# Exploring a minibinder's interface with ribosomal protein bL21

Our target was large ribosomal subunit protein bL21 from Chlorobiales: MQALIEISDKQYLVKKGDTLFVPRQQTAIGDTMEISSMATIDGANTVLNPAVSVKAKVLGHVKDDKVVVFKKKRRKRYQSRNGHRQQMTQIEVVSL

We started from this 87-residue minibinder: DELEEQIRVLRELIREVRRSRKSRREKRRNIRLVNRRIRRFRRALRFGSRRERRRLARRNQWILLLFPQMKDQPEQAIQVMVALMQQ

Let's begin with the site. The binder's third helix lay against target strand residues Q2, L4, Q11, Y12 and L13, and reached loop residue D9. Its fourth helix met a target loop at G43, A44, T46 and L48.

Each round compared one binder substitution with the baseline, the best design so far. Every structure and ranking here was computed, and none was confirmed by experiment.

## Round 1: A83→G

A83→G, in helix 4, ranked far better and became the baseline. Alanine had rested against target L48, whereas glycine only grazed it. Why would less contact help? Perhaps removing the methyl group let the helix settle more comfortably against the loop, though the contacts alone didn't establish that.

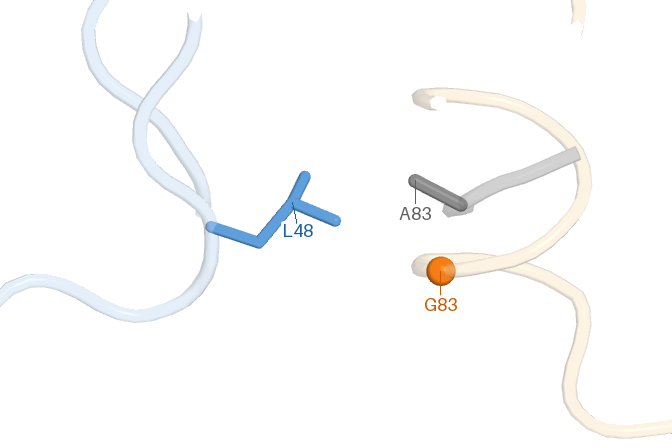
A83→G beside target L48, with the old side chain in gray, the new in orange and the target in blue. Here and below, any dashes link polar atoms that lie close in one sampled model; the text goes by what most predictions agree on, which may be fewer bonds.

## Round 2: W62→F

In helix 3, W62→F ranked far worse, so tryptophan stayed. Either residue packed against target L4 and hydrogen-bonded through its backbone to target Q11, leaving the drop unexplained. Tryptophan's larger ring system may simply have covered this surface more fully.

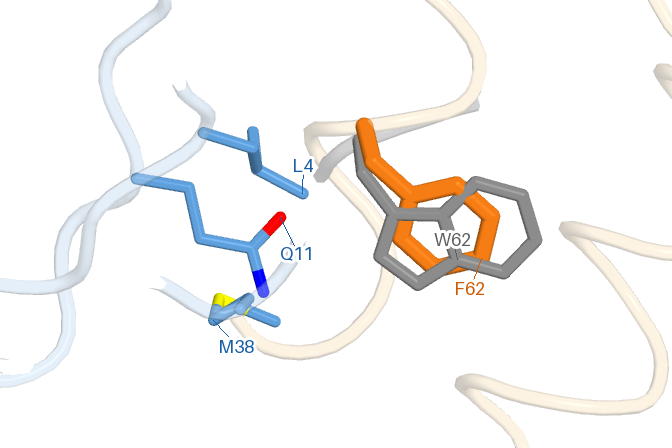
W62→F with target L4, Q11 and M38.

## Round 3: N35→R

With N35→R, over in helix 2, the design ranked about the same, and asparagine was kept. Neither residue made lasting contact with the target, which probably explains why extra length and charge mattered so little.

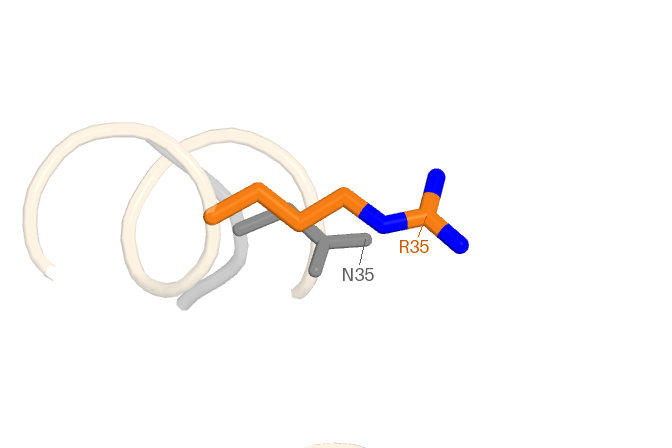
N35→R, with no target residue near enough to draw.

## Round 4: Q73→Y

Next came Q73→Y, in the loop between helices 3 and 4. It ranked worse and was dropped. Tyrosine touched target A44 just as glutamine had, and binder V80 gained contact with target L48. But look at the neighbours: binder Q69 lost its hydrogen bond to target Q2, and binder Q76 lost those to target T46 and the G43 backbone. The bulky ring may have nudged these polar partners apart.

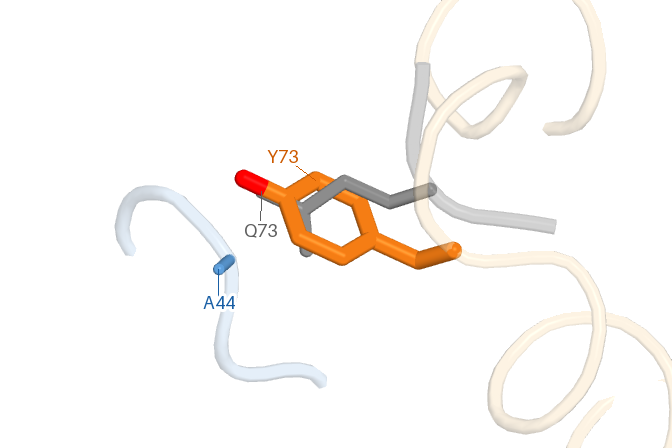
Q73→Y beside target A44.

## Round 5: Q69→V

Q69→V, in helix 3, ranked better and joined G83 in the baseline. A hydrogen bond to target Q2 gave way to packing against target I41, a natural partner for a compact hydrophobic side chain.

The surroundings changed too. Binder Q79 now lay against target T46 and hydrogen-bonded to its backbone, while binder Q76 traded its bond to the target's G43 backbone for packing there. Binder L66 and Q73 lost their packing with target I41 and A44, respectively. The benefit could have come from valine's own contact, this rearrangement, or both.

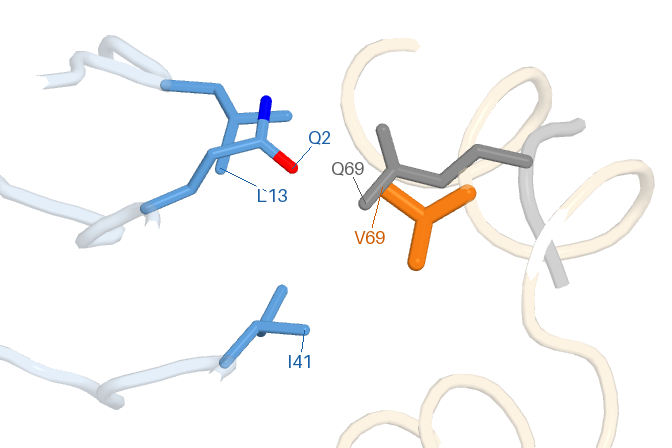
Q69→V among target Q2, L13 and I41.

## Round 6: L84→W

Near the end of helix 4, L84→W ranked far worse and was discarded. Leucine had sat against target L48; tryptophan met target M38 and N49 instead. Back in helix 3, Q61 lost its hydrogen bond to the target's D9 backbone, and L66 came away from target L13. That suggests the large ring disturbed the seating of both helices.

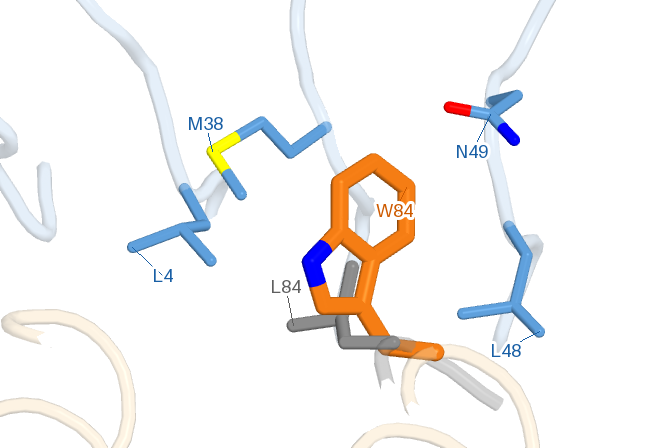
L84→W with target L4, M38, L48 and N49.

## Round 7: R59→L

The design carrying R59→L, in helix 3, ranked far worse, and arginine remained. R59 had hydrogen-bonded through its backbone to target Q11, while the leucine variant could not be placed reliably on the target. Leucine offers the same backbone groups, so that bond alone didn't explain the result. Arginine's charge or polarity may have mattered.

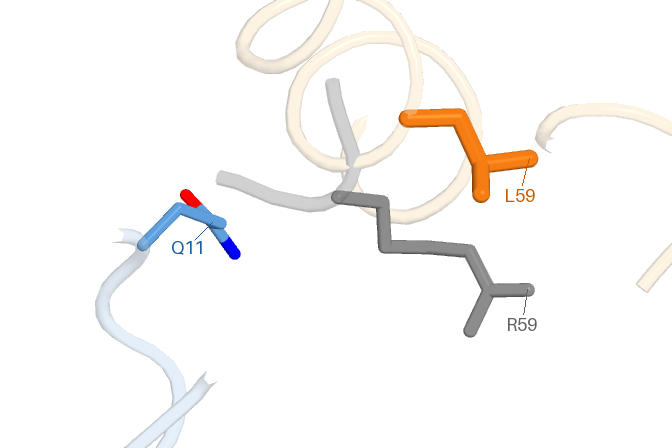
R59→L near target Q11.

## Round 8: Q73→N

Back in the binder's loop, Q73→N ranked worse, leaving the baseline unchanged. Glutamine had brushed target Q2, I41 and G43; the shorter asparagine had no stable partner. Binder V69 lost target I41, and binder Q79 lost its packing and hydrogen bond at target T46. Binder Q76 regained its bond to the target's G43 backbone, and binder V80 picked up target I41 and T46, apparently without making up the difference.

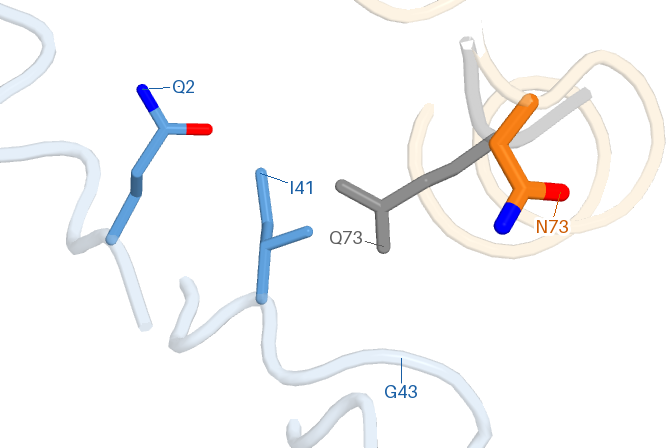
Q73→N with target Q2, I41 and G43.

## Round 9: Q76→M

Q76→M, in helix 4, ranked worse and was set aside. Methionine kept glutamine's contacts with target G43 and T46 and also reached I41. Meanwhile, binder V69 lost that same isoleucine, and binder Q79 let go of target T46. One reading is that methionine competed for a hydrophobic patch that valine already served.

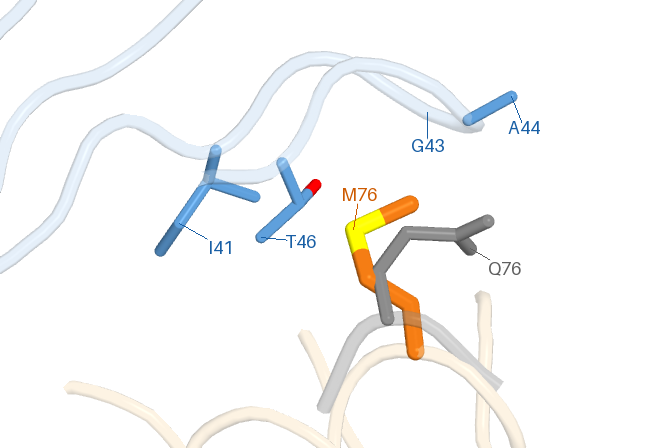
Q76→M alongside target I41, G43, A44 and T46.

## Round 10: G83→Q

With G83→Q in helix 4, the design ranked far worse, so glycine stayed. Glutamine turned a glancing touch on target L48 into packing. Binder Q79 lost its bond to the target's T46 backbone, binder V80 shifted from target A39 to T46, and binder Q76 bonded to the target's G43 backbone again. Remember that alanine also ranked below glycine: there seemed to be little room for a side chain here.

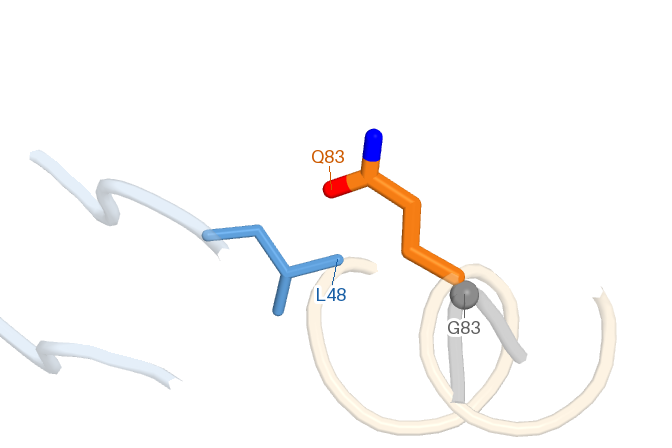
G83→Q next to target L48.

## Round 11: V69→W

V69→W, in helix 3, ranked far worse and was not kept. Tryptophan still contacted target I41, but binder Q61 lost its bond to the target's D9 backbone, and binder Q79 left target T46 as binder V80 moved against it. Hydrophobicity evidently wasn't enough; the side chain probably also had to be compact.

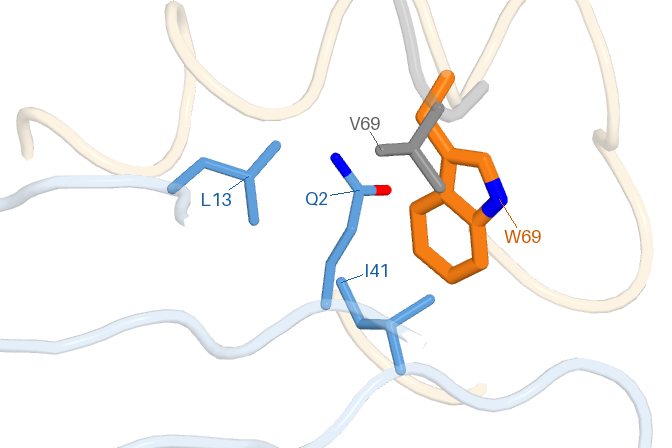
V69→W with target Q2, L13 and I41.

## Round 12: Q79→E

In helix 4, Q79→E ranked worse, and the baseline held. Glutamine had packed against target T46 and bonded to its backbone. Glutamate merely skimmed target T46 and L48, although binder V80 gained target I41 and T46. The two side chains are similar in shape, but charged glutamate cannot donate a hydrogen bond and is costlier to bury. Either difference could account for the result.

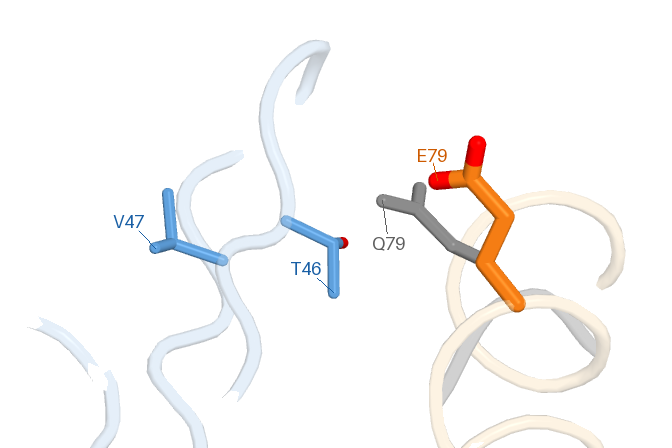
Q79→E beside target T46 and V47.

## Round 13: Q73→R

The loop substitution Q73→R ranked worse, so glutamine remained. Arginine replaced glutamine's light contacts with a hydrogen bond to target Q2, and binder Q76 recovered its bond to the target's G43 backbone. However, binder Q79 lost its bond to the target's T46 backbone, and binder V80 moved from target A39 to T46. Tyrosine, asparagine and arginine each cost a neighbour its bond to that threonine, suggesting that Q73 helped indirectly.

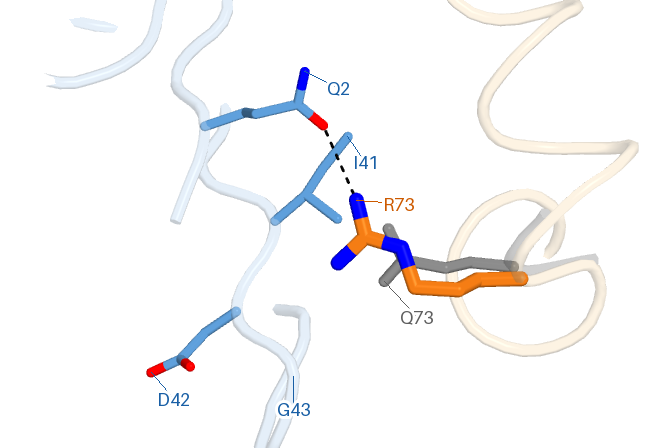
Q73→R among target Q2, I41, D42 and G43.

## Round 14: L84→R

L84→R, in helix 4, ranked far worse and went no further. Leucine had packed against target L48, but the variant had no dependable placement, so we had no new contacts to compare. A charged group was plausibly a poor match for this hydrophobic spot.

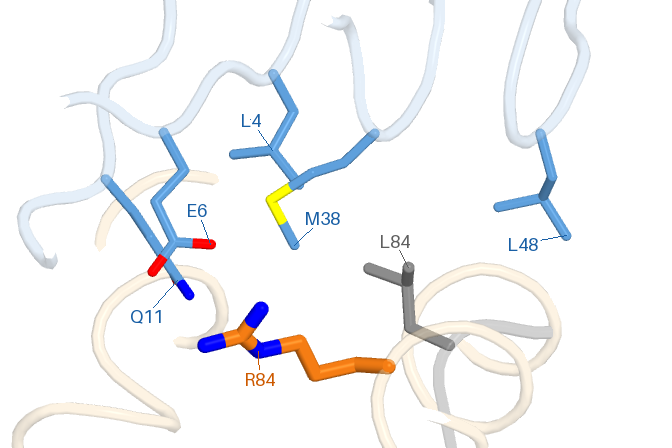
L84→R overlaid on the baseline pose, with target L4, E6, Q11, M38 and L48.

## Round 15: Q79→N

After Q79→N in helix 4, the design ranked worse, and glutamine was retained. Asparagine lost the packing and hydrogen bond at target T46 and only grazed L48, while binder V80 slid from target A39 to T46. Asparagine keeps the amide but is one carbon shorter. Taken with glutamate, this suggested that both reach and hydrogen-bonding chemistry mattered.

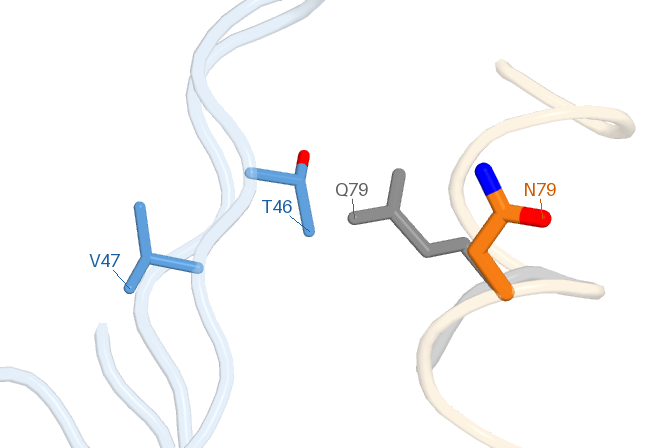
Q79→N near target T46 and V47.

## Round 16: L65→S

L65→S, in helix 3, ranked far worse and was rejected. Leucine had lain across target Q11 and Y12; serine instead hydrogen-bonded to the Q11 backbone. Binder W62 gained target M38, but binder R59 lost its bond to target Q11, and binder Q61 lost its packing there and its bond to the target's D9 backbone. Leucine's bulk probably supported this polar network.

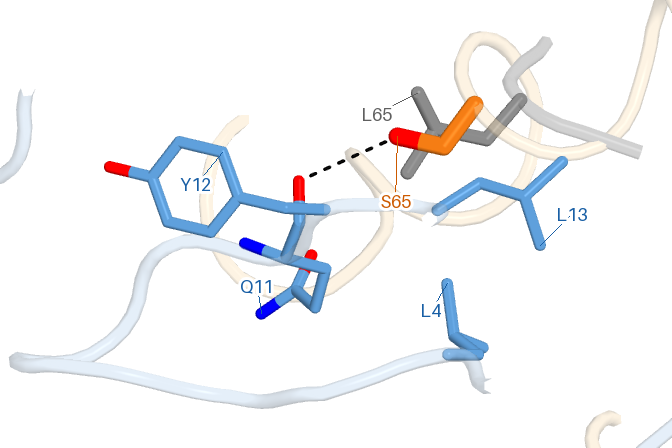
L65→S with target L4, Q11, Y12 and L13.

## What this target wants from a binder

The best design carried A83→G and Q69→V. It ranked far better than the start, and its interface was predicted with confidence.

Here is its sequence: DELEEQIRVLRELIREVRRSRKSRREKRRNIRLVNRRIRRFRRALRFGSRRERRRLARRNQWILLLFPVMKDQPEQAIQVMVGLMQQ

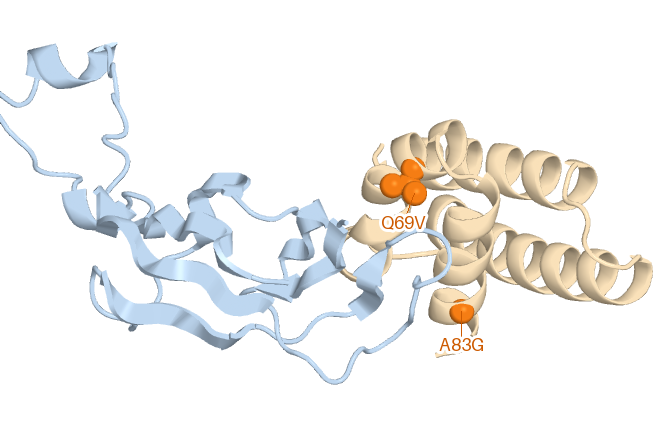
The final complex, with the target in pale blue, the binder in pale orange and the substitutions Q69→V and A83→G as orange spheres.

So what should you take away? Along helix 3, the predictions favored hydrophobic side chains of suitable size: a large aromatic W62 on target L4, L65 across target Q11 and Y12, and a compact V69 on target I41. They also favored keeping binder R59, whose backbone bonded to target Q11.

Along helix 4, they favored Q76 against target G43 and T46, a full-length amide at Q79 for the target's T46 backbone, glycine at 83, and L84 against target L48. In the binder's loop, Q73 outranked every replacement tried.

Binder Q61, bonded to the target's D9 and Q11 backbone, also belonged to the modelled interface, as did L66 on target L13 and V80 on target A39, but these positions were never varied.

The predictions argued against tryptophan at binder positions 69 and 84, arginine at 84, and the smaller residues tried at 62, 65 and 79. And always check the neighbours, because substitutions that gained a contact while displacing others often ranked worse.